Researcher: An isoleucine sits on an exposed strand of an eRF1 domain-containing protein from Ecdysozoa, beside helices bearing both hydrophobic and charged side chains. That surface is the target for an 86-residue minibinder.

The target sequence is MNTFFNLMATEPARAFYGLKHIEMANEHLAIETLLLSDSLFRSNDIKQRKKYVNLVESIKEQGANVLIFSSMHPSGEQLSLLSGIAAILKFPLHELEDEDMSDSDDADENNESNKK

The starting binder is SVLQLLGYSKDGLMLFIRVESKNSIVLYGIDYETGKDKEKTYKIKGKTKKDIKKAAKELAKEFKGIDPDKIKFDEKLFKKIVKENN

The predicted pose of the binder on its target:
Amino acid sequence: MNTFFNLMATEPARAFYGLKHIEMANEHLAIETLLLSDSLFRSNDIKQRKKYVNLVESIKEQGANVLIFSSMHPSGEQLSLLSGIAAILKFPLHELEDEDMSDSDDADENNESNKK
Amino acid sequence: SVLQLLGYSKDGLMLFIRVESKNSIVLYGIDYETGKDKEKTYKIKGKTKKDIKKAAKELAKEFKGIDPDKIKFDEKLFKKIVKENN
């Protein structure tokens, strides 16, 4: 976990969390290491557990590493605050980060008629 | 403290591994159909990839409805673990 948090501070375009970001990063074949909480596999929702297993299978086929953390350990608690899923990327994906910044202020005001 | 994905099965099992010492490994299984888990330490001094697979299959037998022969293993991880512990 310390490496992930260090990257969030120093190279934020290489450290993402949340299932949506991880799915997007996987479409770019960008995932170097996937970090999971074991609690994701203990939920009562069988469909959710199988969704994470399928994602893990895809990432392993690409040669990426998968690490699991105990949700009862401080590192696993930190990961749970990030939704229980995070990734370190092989290369920066500014598309995920820059897209949010480019859409925040000007696009919403200029495109008010399009939203309607 | 960190476990690596050693193998998984569509029958509902994920297997993780950690090297505990030169002579032992920890195998950890999660049954994602039930949410139950089991962990065991195995003595594998000077053991081959085949010996580690055997131990993993023994742990898998403790989970109901799991076919140990359907487990898909990470072959690269086995080679790395054997090299680092021999």

How do they fit together?

Modeller: The structures and binding outcomes are all computed, and none has been checked by experiment. The binder's first strand pairs with the target's through backbone hydrogen bonds, from binder Leu3 to target Ile68 and from binder Leu5 to target Val66. The neighbouring binder strands and loops reach the target's helices.

Researcher: Take tyrosine 28 to phenylalanine in the binder's third strand, with aspartate 37 to alanine in its fourth. Tyr28 hydrogen-bonds to target Arg42, and Asp37 forms a salt bridge with it. Does this mutant retain, exceed or fall short of the starting design's binding?

Modeller: It is predicted to retain it, so the start remains the running best. Phe28 rests against target Ile68, while Ala37 makes no lasting contact. Either the polar links to Arg42 add little, or the new packing offsets their loss.

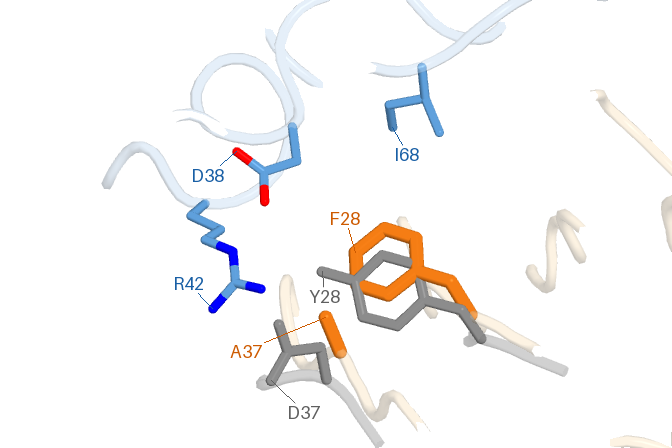
Tyrosine 28 to phenylalanine and aspartate 37 to alanine, with old side chains gray, new ones orange, and target Asp38, Arg42 and Ile68 blue. Here and below, any dashes link polar atoms that lie close in one sampled model; the text goes by what most predictions agree on, which may be fewer bonds.

Researcher: Binder Tyr32, in a loop, lies against target Arg49, Lys50 and Val53, with a backbone hydrogen bond to Arg49. What happens to binding with tyrosine 32 to alanine?

Modeller: Predicted binding stays about level, and the mutation is not kept. Ala32 preserves the backbone bond and the Val53 contact, which suggests the ring is dispensable.

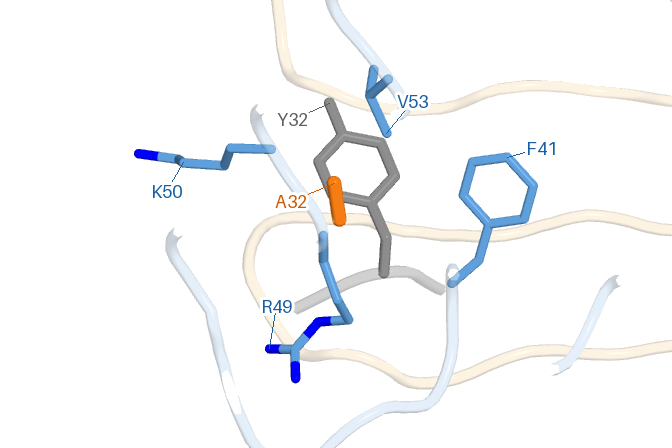
Tyrosine 32 to alanine, with target Phe41, Arg49, Lys50 and Val53.

Researcher: Does tyrosine 32 to proline, in that same loop beside target Arg49, strengthen or weaken the complex?

Modeller: It does neither in the prediction, so Tyr32 stays. Pro32 touches Arg49, but the binder shifts, and its positions 32 and 33 lose their backbone bonds to that arginine. New contacts may compensate: binder Asp11 gains a backbone bond to Arg49, while binder Leu3 and Tyr8 reach target Phe69 and Val53, respectively.

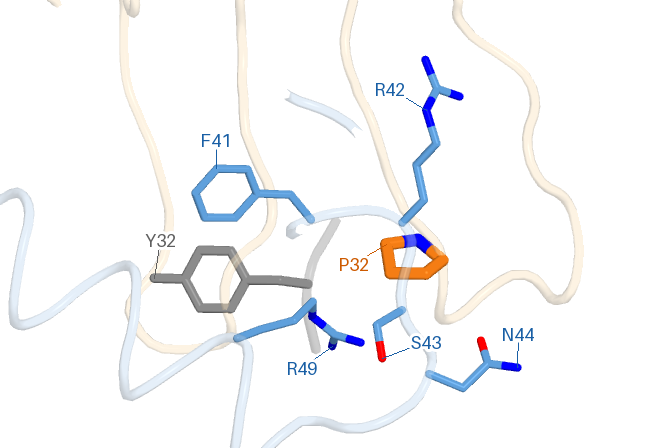
Tyrosine 32 to proline, with the old binder laid onto the new pose near target Phe41, Arg42 and Arg49.

Researcher: Binder Leu3 in the first strand and Phe16 in the second both press against target Ile68. Is leucine 3 to tyrosine with phenylalanine 16 to tyrosine an upgrade over the running best?

Modeller: No, it's a large predicted downgrade, and the binder has no reliable placement. Extra bulk and hydroxyl groups may suit the nonpolar surface of Ile68 poorly, though neither mutation can be blamed alone.

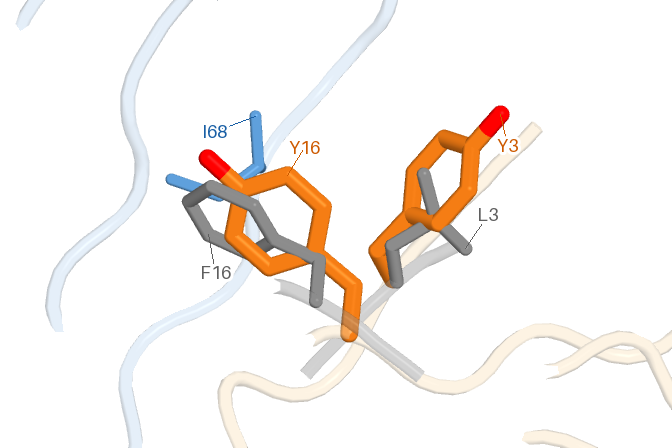
Leucine 3 to tyrosine and phenylalanine 16 to tyrosine, with target Ile68.

Researcher: Binder Leu5 touches target Lys60 and Val66, besides its backbone bond to Val66. Does leucine 5 to phenylalanine match, exceed or fall short of the running best?

Modeller: Its computed binding falls short, and where the binder sits becomes uncertain. A rigid ring may crowd the paired strands where leucine fits.

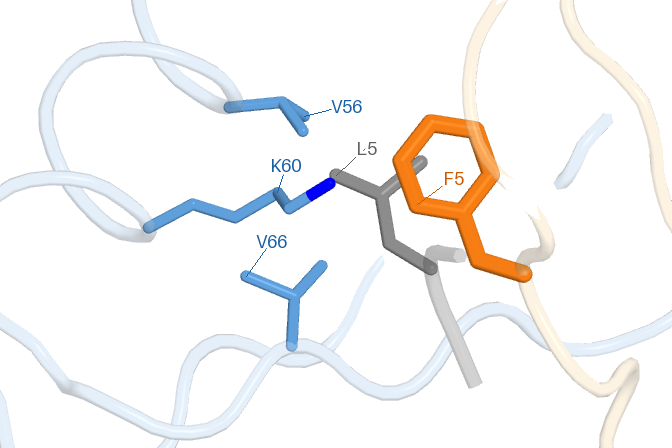
Leucine 5 to phenylalanine, with target Val56, Lys60 and Val66.

Researcher: Further along the binder's first strand, Tyr8 leans on target Glu57. What happens with tyrosine 8 to histidine?

Modeller: Binding is expected to deteriorate sharply, with no trustworthy arrangement to inspect. Histidine is smaller and more polar, so it may cover the carbon stretch of the glutamate side chain less well.

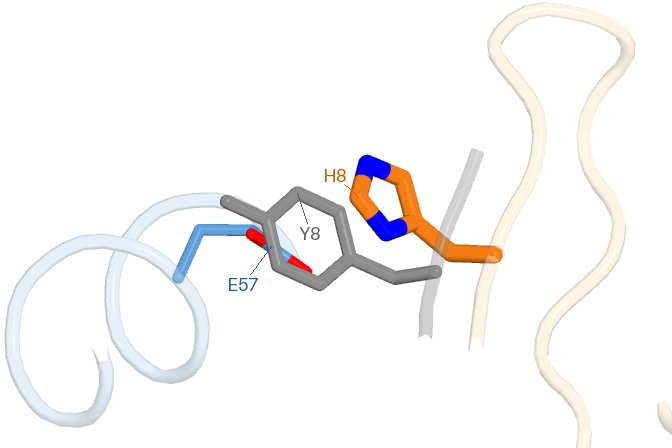
Tyrosine 8 to histidine, with target Glu57.

Researcher: Back to binder Phe16 and its contact with target Ile68. Does phenylalanine 16 to valine strengthen or weaken the complex?

Modeller: It greatly weakens the modelled complex, leaving no well-defined binding mode. Valine is hydrophobic and suits strands, so the likely problem is reach: it could leave a gap against Ile68 or within the binder.

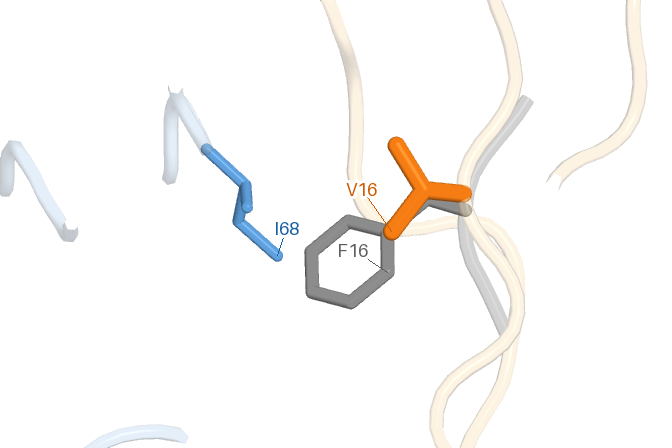
Phenylalanine 16 to valine, with target Ile68.

Researcher: Lys72, in a binder loop, only grazes target Glu57. Is lysine 72 to arginine an upgrade?

Modeller: No, it's a predicted downgrade, and the docking becomes uncertain. The positive charge is preserved, and so marginal a contact doesn't explain the loss.

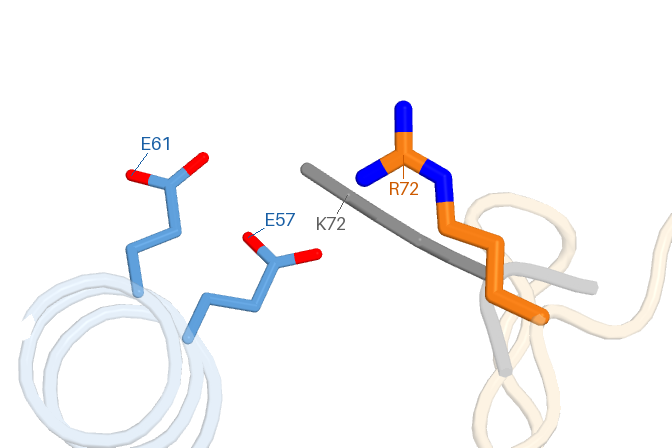
Lysine 72 to arginine, with target Glu57 and Glu61.

Researcher: Consider leucine 3 to aspartate, beside target Ile68, with tyrosine 32 to phenylalanine, beside target Arg49, Lys50 and Val53. Does this mutant equal the running best, exceed it or fall short?

Modeller: It falls far short in predicted binding, and no dependable complex emerges. Since binder position 32 tolerates alanine and proline, I suspect the aspartate, which puts a charge at a hydrophobic contact and is a poor strand former. The pair doesn't isolate that effect, though.

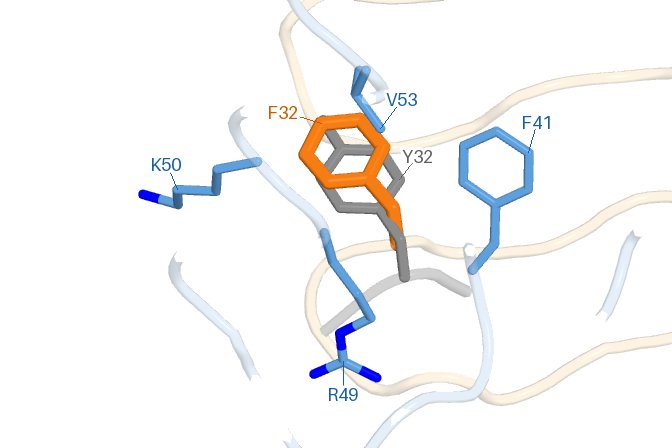
Tyrosine 32 to phenylalanine, with target Phe41, Arg49, Lys50 and Val53.

Researcher: What happens when the binder carries leucine 3 to methionine and tyrosine 28 to asparagine? The original residues contact target Ile68 and Arg42, respectively.

Modeller: Predicted binding deteriorates, and the binder can't be placed with confidence. Flexible methionine may fit less snugly than leucine, or asparagine may be too short to reach the target.

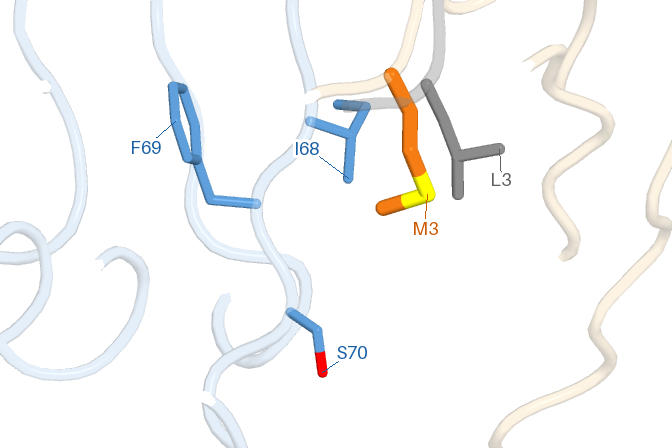
Leucine 3 to methionine, with target Ile68, Phe69 and Ser70.

Researcher: Binder Asp37 forms a salt bridge with target Arg42, and Asp74, in a binder loop, forms one with target Lys60. Does aspartate 37 to proline with aspartate 74 to serine strengthen or weaken the complex?

Modeller: It weakens it severely in the prediction, with no convincing bound structure, so the start is still the running best. Both charges go, but Asp37 is also absent from the tolerated mutant carrying Ala37. Proline disrupting the fourth strand is therefore a plausible cause, although Ser74 may contribute.

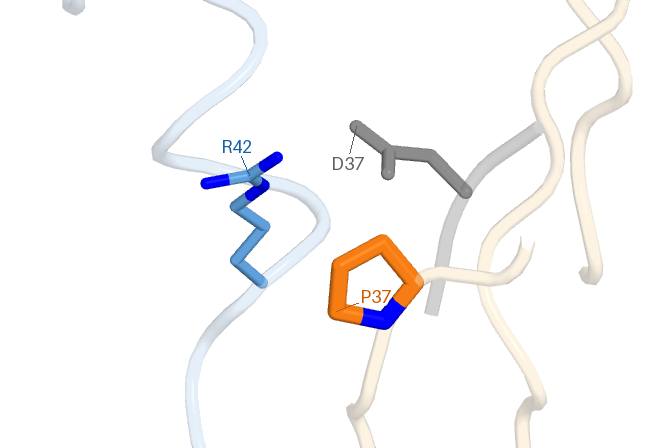
Aspartate 37 to proline, with target Arg42.

Researcher: Met14, in the binder's second strand, sits against target Phe41 and Val56, while binder Tyr28 bonds to target Arg42. Is methionine 14 to leucine with tyrosine 28 to lysine an upgrade?

Modeller: Yes, it's a large predicted upgrade and becomes the running best. Leu14 nestles against target Phe41 and Val53. Lys28 forms a salt bridge with target Asp38, despite lying near the like charge of Arg42. A less flexible hydrophobic side chain and a new charge pair could both help, but their shares can't be separated.

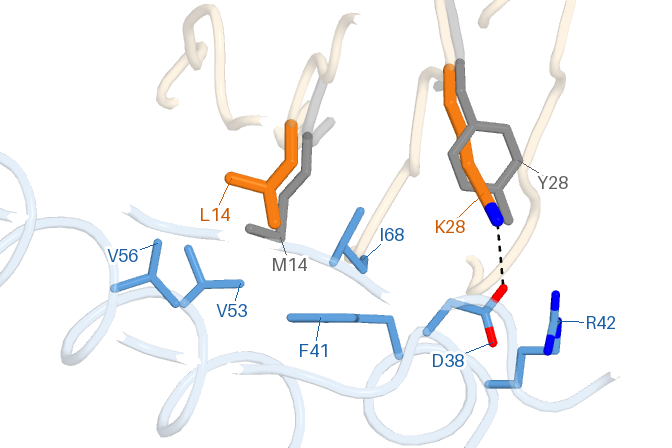
Methionine 14 to leucine and tyrosine 28 to lysine, with target Asp38, Phe41, Arg42, Val53 and Val56.

Researcher: On that new background, Val2 in the binder's opening loop touches target Leu67 and Phe69. Does valine 2 to alanine retain, exceed or fall short of its binding?

Modeller: It is predicted to exceed it, and Ala2 is carried forward. In this mutant, alanine keeps only the Phe69 contact. A smaller side chain might let the adjoining strand settle more easily, but the contacts alone don't account for the gain.

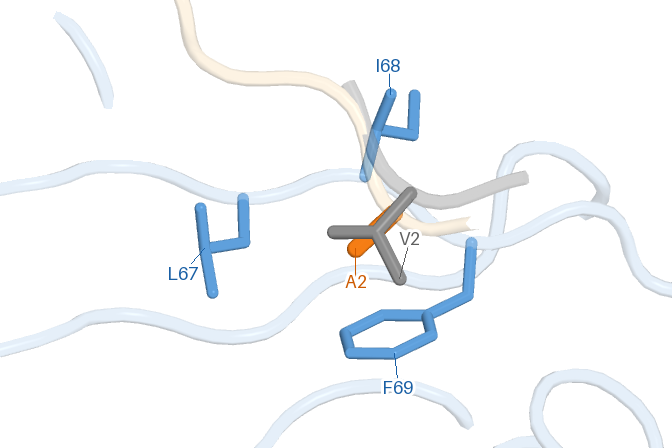
Valine 2 to alanine, with target Leu67, Ile68 and Phe69.

Researcher: Binder Tyr32 now rests on target Val53, and binder Glu33 forms a salt bridge with target Lys50. Both make backbone bonds to target Arg49. What happens with tyrosine 32 to proline and glutamate 33 to aspartate?

Modeller: Computed binding deteriorates, so neither is kept. All those contacts survive, leaving no obvious explanation. Proline alone is tolerated in the starting design, so the cost could come from the shorter aspartate, the combination or the changed background.

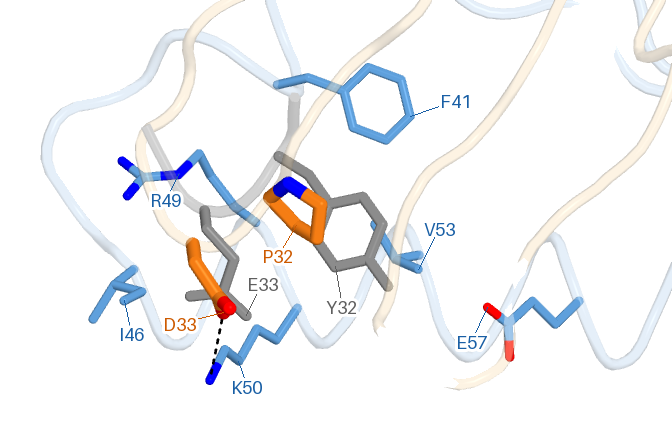
Tyrosine 32 to proline and glutamate 33 to aspartate, with target Arg49, Lys50 and Val53.

Researcher: Binder Tyr8 still lies against target Glu57, while Lys47, in a binder loop, has no stable contact with the target. Does tyrosine 8 to isoleucine with lysine 47 to isoleucine strengthen or weaken the complex?

Modeller: It strengthens the predicted complex, and both mutations join the running best. Ile8 keeps the Glu57 contact, Ile47 finds no regular partner, and binder Lys28 gains packing against target Asp38. Isoleucine is hydrophobic and favors strands, which could explain the contrast with histidine at position 8. An indirect effect of Ile47 remains possible.

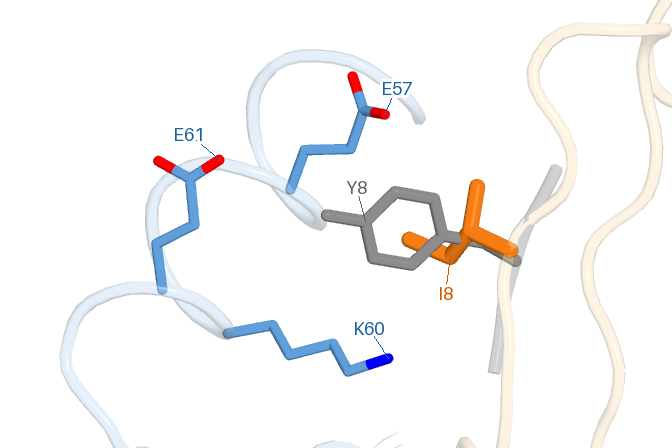
Tyrosine 8 to isoleucine, with target Glu57, Lys60 and Glu61.

Researcher: Binder Leu3 still pairs with target Ile68, and binder Asp74 now simply rests against target Lys60. Is leucine 3 to phenylalanine with aspartate 74 to proline an upgrade?

Modeller: No, it's a steep downgrade in predicted binding and is set aside. Both new residues keep the old contacts, yet binder Leu14 loses touch with target Val53. The larger ring or stiffer loop may disturb the fit of the sheet.

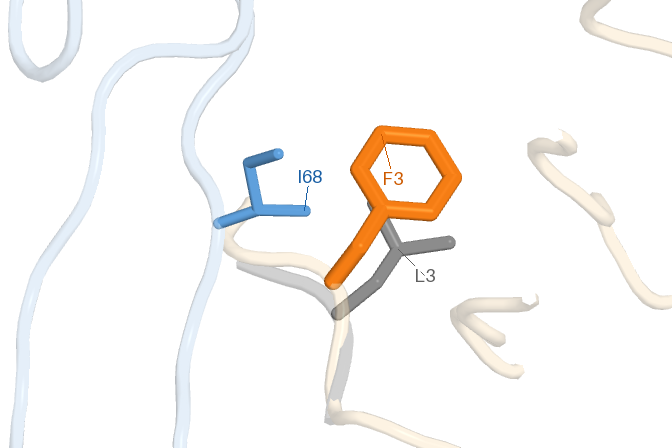
Leucine 3 to phenylalanine, with target Ile68.

Researcher: Ala55 and Glu58, in the binder's first helix, make no sustained target contact. Does alanine 55 to valine with glutamate 58 to lysine retain, exceed or fall short of the running best's binding?

Modeller: It roughly retains it in the prediction, and the running best is unchanged. Neither new residue engages the target, which probably explains why the added bulk and reversed charge matter so little.

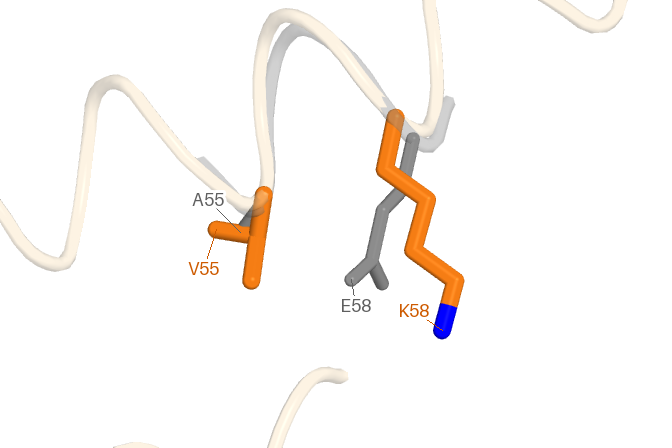
Alanine 55 to valine and glutamate 58 to lysine, with no target residue close enough to be drawn.

Researcher: Which design is best overall?

Modeller: The one combining valine 2 to alanine, tyrosine 8 to isoleucine, methionine 14 to leucine, tyrosine 28 to lysine and lysine 47 to isoleucine. Its interface is confidently modelled, and its predicted binding is far better than the start's.

Its sequence is SALQLLGISKDGLLLFIRVESKNSIVLKGIDYETGKDKEKTYKIKGITKKDIKKAAKELAKEFKGIDPDKIKFDEKLFKKIVKENN

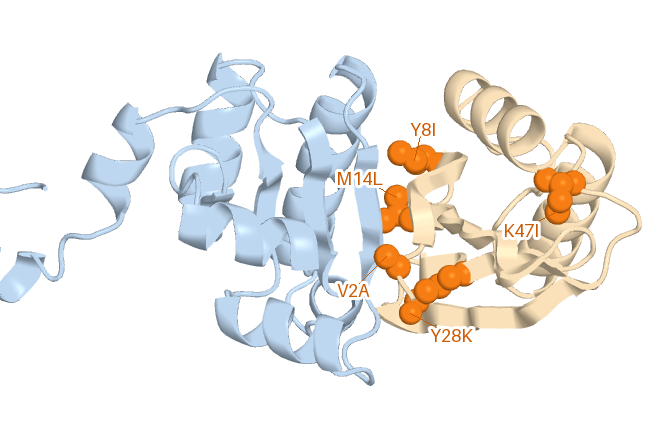
The whole final complex, with the target pale blue, the binder pale orange and side chains that differ from the start as orange spheres.

Researcher: So what does this target want from a binder?

Modeller: The predictions favor a strand paired with target Val66 and Ile68, supported by hydrophobic side chains of well-matched size. On the binder, that means leucines at 3 and 5, phenylalanine at 16 and a small alanine at 2.

Over the target's helices, they favor binder Leu14 against target Phe41 and Val53, together with binder Lys28 opposite target Asp38. They also favor a hydrophobic residue at binder position 8, against target Glu57. These preferences rest largely on paired mutations. Binder Ile30 also covers Phe41, though no mutant tests it. The binder loop at 32 and 33 holds target Arg49 through its backbone and target Lys50 through glutamate, with little apparent need for a ring at 32.

The predictions argue against a ring at binder position 5, histidine at 8, valine at 16 and arginine at 72. Every mutant replacing Leu3, or placing proline at 37 or 74, also fares worse, though always alongside another mutation. Above all, they favor preserving the close hydrophobic fit around target Ile68.